# Exploring a minibinder's interface with a zinc-finger domain protein

The target is a transcription factor zinc-finger domain-containing protein from Planctomycetia: METARCPSCRSESVLTVDVLTGEGDGSLILRPRHCRAMGSGVGIRSPFSTCVSCGFVWTAIDPAALRDFIQRSGEEIARQQLDEFDRGPFRDLPDTDLAREIGAAIADVDARYRERPSAAIRRYRELRGVTWDQAHHDTRNWRRLTREEKLELFGWSPKKKTVADDFDSPFP

The starting design is a 78-residue minibinder: RRTIEIPMSEKITATIIIDEERGIQTVYVFVKGRVKFRKEMPASYDLLLYPDDKGDGVVVIFDENFDLVFVKTVKKNQ

Folding the sequences together gives this model.
Amino acid sequence: METARCPSCRSESVLTVDVLTGEGDGSLILRPRHCRAMGSGVGIRSPFSTCVSCGFVWTAIDPAALRDFIQRSGEEIARQQLDEFDRGPFRDLPDTDLAREIGAAIADVDARYRERPSAAIRRYRELRGVTWDQAHHDTRNWRRLTREEKLELFGWSPKKKTVADDFDSPFP
Amino acid sequence: RRTIEIPMSEKITATIIIDEERGIQTVYVFVKGRVKFRKEMPASYDLLLYPDDKGDGVVVIFDENFDLVFVKTVKKNQ
């Protein structure tokens, strides 16, 4: 990728900037709402990026550090929010090992699609154990698939029979 | 400038030449050592190369918005 672009307005007018604080060399402290003040928060250091066209400011943090902080210092609502993000649109599935695996697999493909479609297709193929043709076909419109359609691709459907939909289908 | 060689199948290979200075990448698909397909595109585009079920080489291109903009099958027997 040669061109830095603002994630908000897609402008190429992006500058690298430093953040300065009264406590030191451009460190900011992030504390998610509903977290206790013990330990301050998660540190963020320069550099940041900013868009001259629209004023958007961004950087990346270590998500493990953020998760650790929420787990140690978060009130129940903050920890529940983290759990909901991890389960995503699949949080209303039964809490079984299979449902968790399918939800995690779909989340993995979603995350890779946000990077590059080719990465998502490759990961889908690995997770499903299908041919490239099948993987490409199944993921062609991934961004537009509904939750139910993604679940069906991974073999989960209340109506689609379970693995033996019209045979001697025991639940589920 | 970078060059990436990708084996697609037993008879099909691909070479991607990335010219970062110009922001362009070019894919070449070889069948039995002969160039059978060539396409130039922005280096920002996402390129997927794979063998299909018949062993032919499939070229898939997505644009900067991740929309599918090109699909081509390069036959192993051409």

The site on the target is mostly helical. P117, I121 and W132 offer nonpolar surface, while R116, S118, D133, H136 and R143 supply polar and charged groups. The binder meets them with its fifth and sixth strands and nearby loops. Throughout, residues numbered above 100 belong to the target and the others to the binder.

All structures and binding effects here are computed rather than measured, and they may be mistaken. Each mutant is compared with its parent, the best design so far.

## The fifth strand

What happens when D46Y puts an aromatic ring in place of a small acid? In the parent, binder D46 lies against target R116, P117 and S118, and hydrogen-bonds to both the backbone and the side chain of S118. The mutation is predicted to destabilize the complex severely. The mutant cannot be placed reliably on the target, so its contacts are unknown. Tyrosine probably fails to reproduce the hydrogen bonds and may also be too bulky.

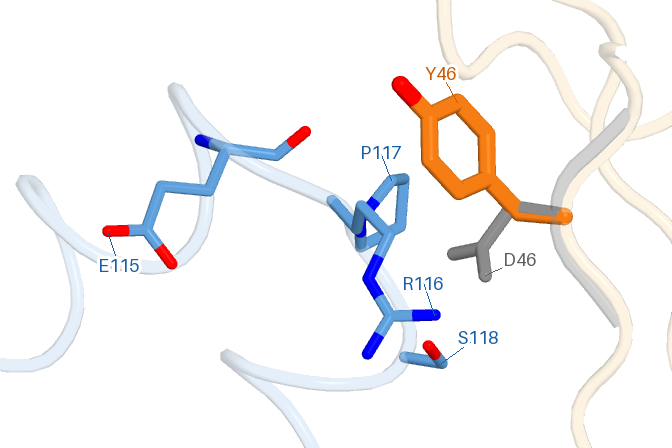
D46Y is overlaid on the parent's pose, with the old side chain gray, the new one orange, and target E115, R116, P117 and S118 blue. Throughout, dashed lines are the polar contacts of just the one model drawn; the discussion ignores those that don't recur across predictions.

How does Y50Q fare, exchanging a ring for a flexible amide? Binder Y50 rests against target W132, D133 and H136 and forms a hydrogen bond with H136. Predicted binding is far weaker, and no dependable binding arrangement emerges. Glutamine can form hydrogen bonds, but it lacks the broad, flat face that likely suits the neighboring tryptophan and histidine.

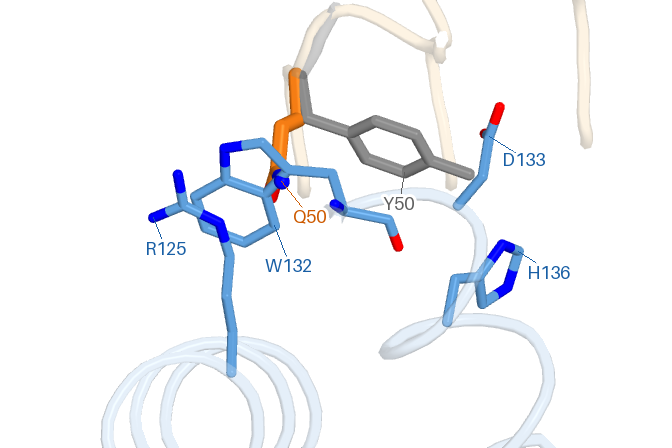
Y50Q is overlaid on the parent's pose beside target R125, W132, D133 and H136.

What about Y50S, which keeps a hydroxyl on a much shorter side chain? It replaces the same tyrosine beside W132, D133 and H136. The result is a large predicted loss, again with the binder's placement uncertain. Together, the two mutants suggest that a polar group is insufficient here without the size and reach of the ring.

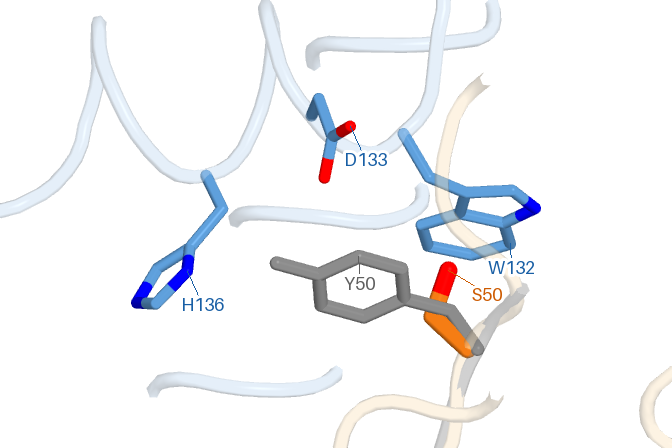
Y50S is overlaid on the parent's pose beside target W132, D133 and H136.

What does removing a charge with D52S do? Binder D52 sits close to target D133, which is also negative. This mutation is expected to help, and it is carried forward. S52 only grazes D133, while binder F66 gains a backbone hydrogen bond to R143. Since serine itself contributes so little contact, relief of repulsion is the likely benefit.

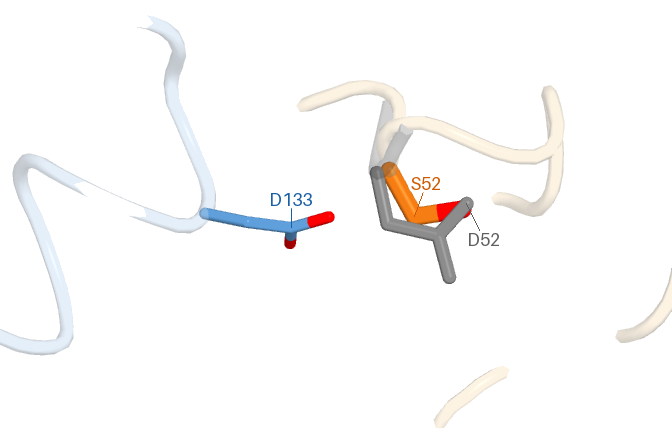
D52S is shown beside target D133.

## The sixth strand and the loop beyond it

How does the design respond to an added charge in L68E? Binder L68 is a loop residue with no consistent contact with the target. The mutation is predicted to boost binding, so the parent now carries both D52S and L68E. E68 forms a hydrogen bond with H136 and a salt bridge with R140. Elsewhere, binder Y50 gains a hydrogen bond to D133 and binder V71 settles against H136. Glutamate appears to engage polar partners that leucine cannot use.

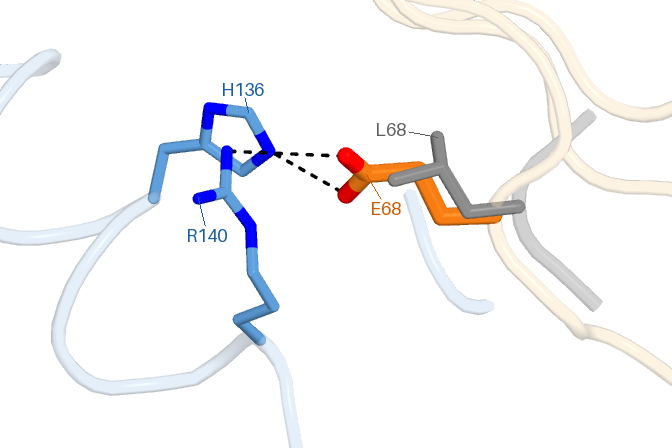
L68E is shown with target H136 and R140.

What follows when N65E adds an acid to the same loop? Binder N65 makes a backbone hydrogen bond to target R143. The change is expected to hurt badly, and it leaves no trustworthy picture of the complex. A backbone contact does not by itself explain this sensitivity. Asparagine may support a turn that glutamate adopts less readily, or another acid may be unwelcome near binder D67 and E68.

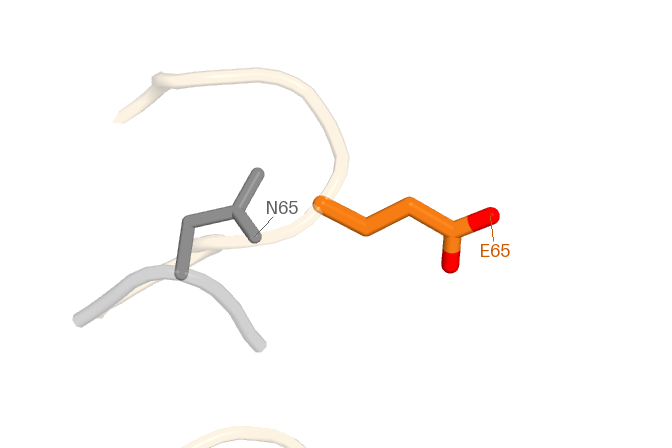
N65E is overlaid on the parent's pose, with no target residue close enough to be drawn.

What is the effect of a smaller nonpolar side chain in F62V? On the sixth strand, binder F62 touches target P117 and I121. The mutation is predicted to diminish binding. V62 reaches only P117, and the binder also loses the contacts of F66 with E115 and of V71 with H136, although E68 gains packing against H136 and R140. Valine may cover this patch less fully than a ring does.

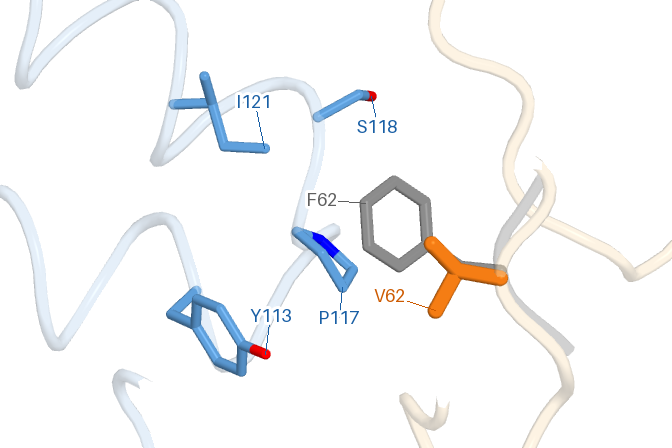
F62V is shown with target Y113, P117, S118 and I121.

## Around target S118 and D133

What if D46G removes a side chain altogether? The parent's D46 fits against R116, P117 and S118, holding S118 through hydrogen bonds. This is a predicted loss. G46 makes no lasting contact with the target. Because glycine cannot crowd the site, the result suggests that aspartate's own interactions matter, though glycine may also loosen the strand.

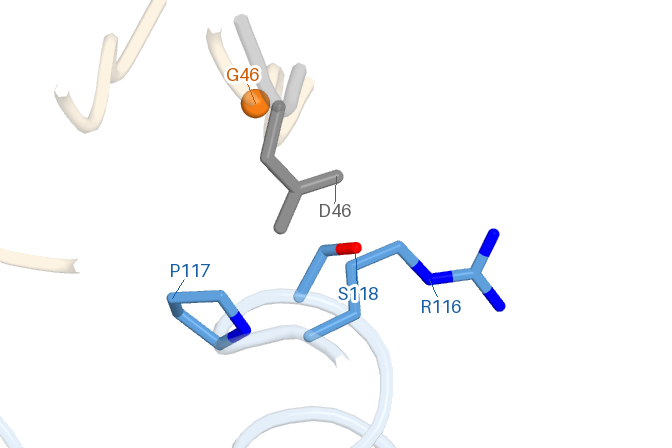
D46G is shown with target R116, P117 and S118.

How does the charge reversal D53R play out? Binder loop residue D53 touches T131 and D133, with a hydrogen bond to T131 and a backbone hydrogen bond to D133, whose negative charge lies near its own. Predicted binding is about the same, and the parent stays. R53 retains only the backbone bond, and binder Y50 loses its hydrogen bond to D133. No salt bridge appears, and the lost contacts may cancel any relief of repulsion.

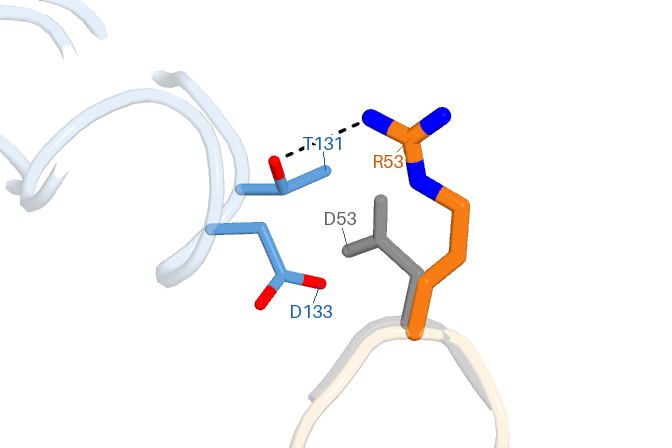
D53R is shown with target T131 and D133.

What comes of adding a hydroxyl with F62Y? The parent's F62 lies against P117 and I121. No clear change in binding is predicted, so phenylalanine is retained. Y62 touches P117 but not I121, and binder V71 no longer meets H136. The valine mutant loses these contacts too, so they cannot alone explain its weaker predicted binding. The aromatic ring seems to be the more important feature.

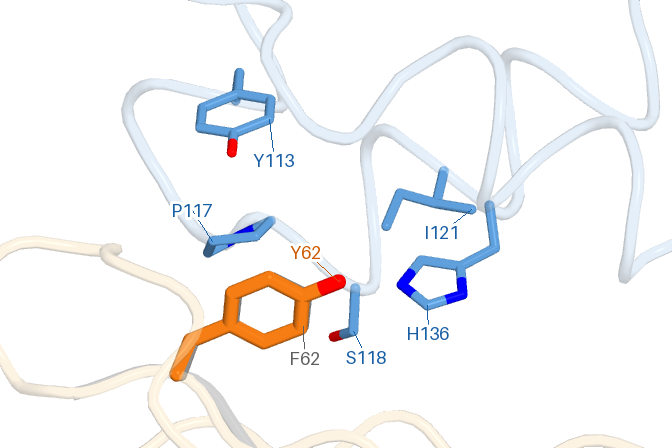
F62Y is shown with target Y113, P117, S118, I121 and H136.

How does the site take the larger side chain of L48Y? Binder L48, on the fifth strand, nestles among target S118, I121 and W132. The mutation is predicted to diminish binding sharply. Y48 keeps those neighbors and adds R122, while binder F66 loses touch with E115. These contacts do not explain so large an effect. One possibility is that a rigid ring with a polar tip fits poorly in a space suited to leucine.

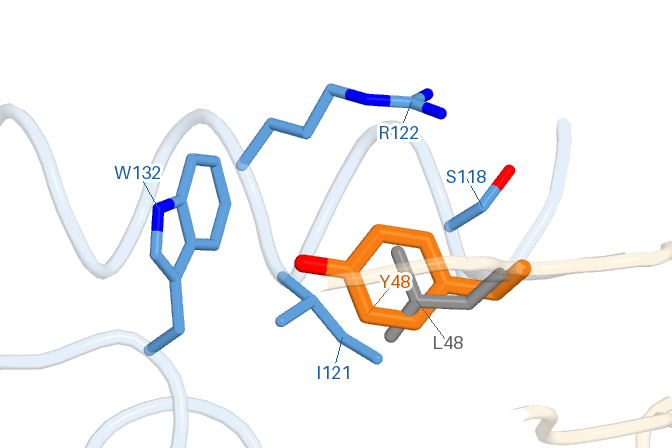
L48Y is shown with target S118, I121, R122 and W132, with the parent overlaid on the mutant's pose.

What does lengthening an acid with D67E change? In the parent, binder loop residue D67 forms salt bridges with target R143 and R144. Predicted binding is essentially unchanged, and the mutation is not kept. E67 pairs with the same arginines, whose flexible side chains can presumably accommodate either length.

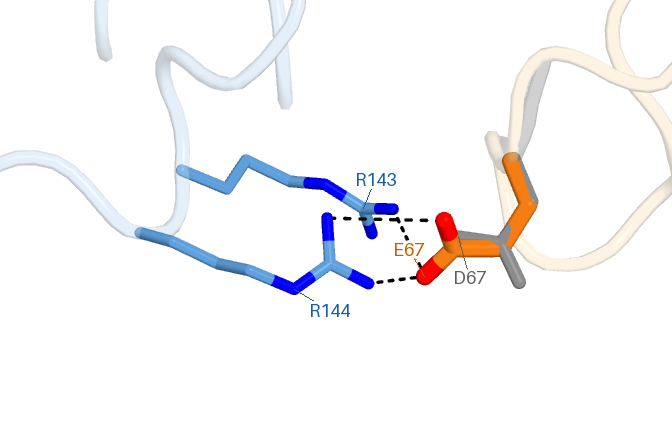
D67E is shown with target R143 and R144.

How does D46I do with a branched, nonpolar side chain? D46 combines contact along R116, P117 and S118 with hydrogen bonds to S118. Predicted binding is weaker. I46 still meets R116 and P117 but loses S118 entirely, and binder F66 parts from R114. Isoleucine generally suits strands, so the common shortcoming of tyrosine, glycine and isoleucine is probably their failure to replace aspartate's hydrogen bonds.

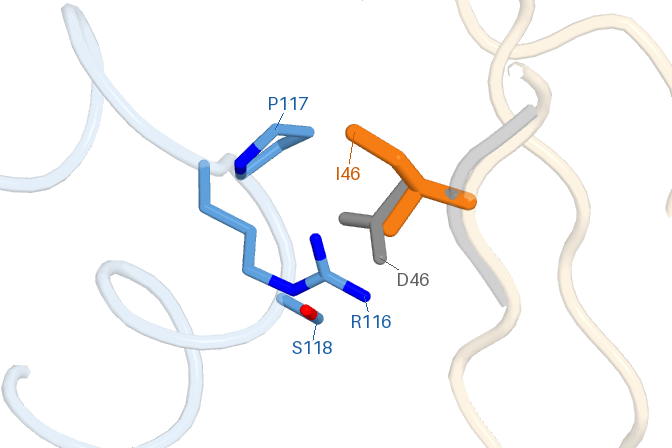
D46I is shown with target R116, P117 and S118, with the parent overlaid on the mutant's pose.

## The loops facing D133 and R143

What happens with lysine in D53K? The parent's D53 touches and hydrogen-bonds to T131 and D133, using a backbone bond for the latter despite their like charges. The predicted effect is neutral, and D53 stays. Like arginine, K53 keeps just the backbone bond, and Y50 loses its hydrogen bond to D133. Placing a positive residue near a target acid seems to offer no net benefit here.

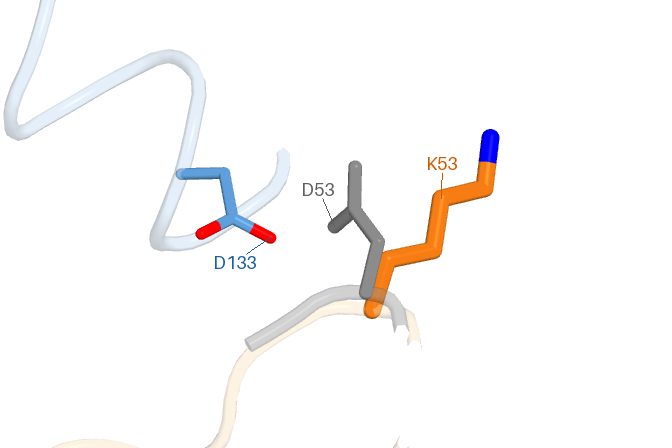
D53K is shown with target D133, with the parent overlaid on the mutant's pose.

What results when F66K trades a ring for a flexible, positive side chain? Binder F66 leans on target R114, E115 and P117 and makes a backbone hydrogen bond to R143. The mutation is predicted to stabilize the complex and is carried forward. K66 keeps the P117 contact and the backbone bond but gives up R114 and E115, so the contacts do not account for the gain. Lysine may be more comfortable than phenylalanine in a partly exposed loop beside the binder's own D67 and E68.

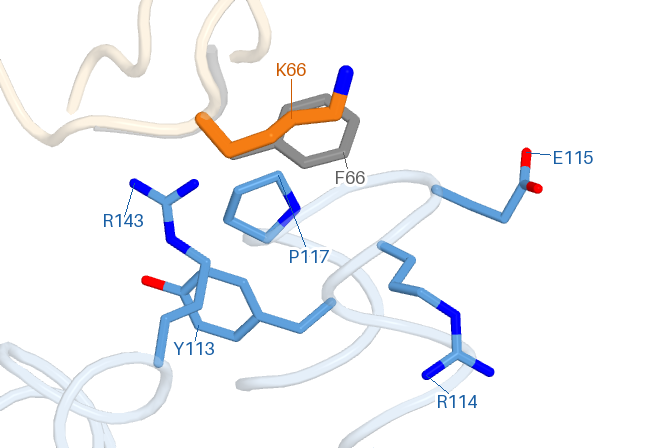
F66K is shown with target Y113, R114, E115, P117 and R143, with the parent overlaid on the mutant's pose.

## The whole interface

The best design combines D52S, L68E and F66K. Its predicted binding is far stronger than that of the starting design, and its interface is modelled with confidence.

Its sequence is: RRTIEIPMSEKITATIIIDEERGIQTVYVFVKGRVKFRKEMPASYDLLLYPSDKGDGVVVIFDENKDEVFVKTVKKNQ

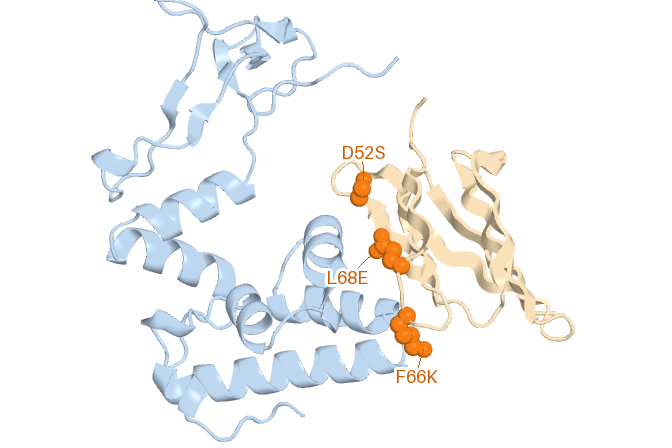
The final complex shows the target in pale blue, the binder in pale orange, and side chains that differ from the start as orange spheres.

The predictions favor a binder anchored by three residues on its fifth strand. Aspartate at 46 hydrogen-bonds to S118 and, in the best design, forms a salt bridge with R116. Leucine at 48 fits against I121 and W132, and tyrosine at 50 spans W132, D133 and H136. On the neighboring strand, position 62 does best with an aromatic ring, either phenylalanine or tyrosine.

Around this core, the predictions favor a small neutral residue at 52, asparagine at 65, lysine over phenylalanine at 66, and glutamate at 68 to reach H136 and R140. Either acid serves at 67, while position 53 keeps its backbone hydrogen bond with either charge. They argue against an acid at 52 or 65, tyrosine at 48, smaller nonaromatic residues at 50 or 62, and replacements at 46 that sacrifice the hydrogen bonds to S118.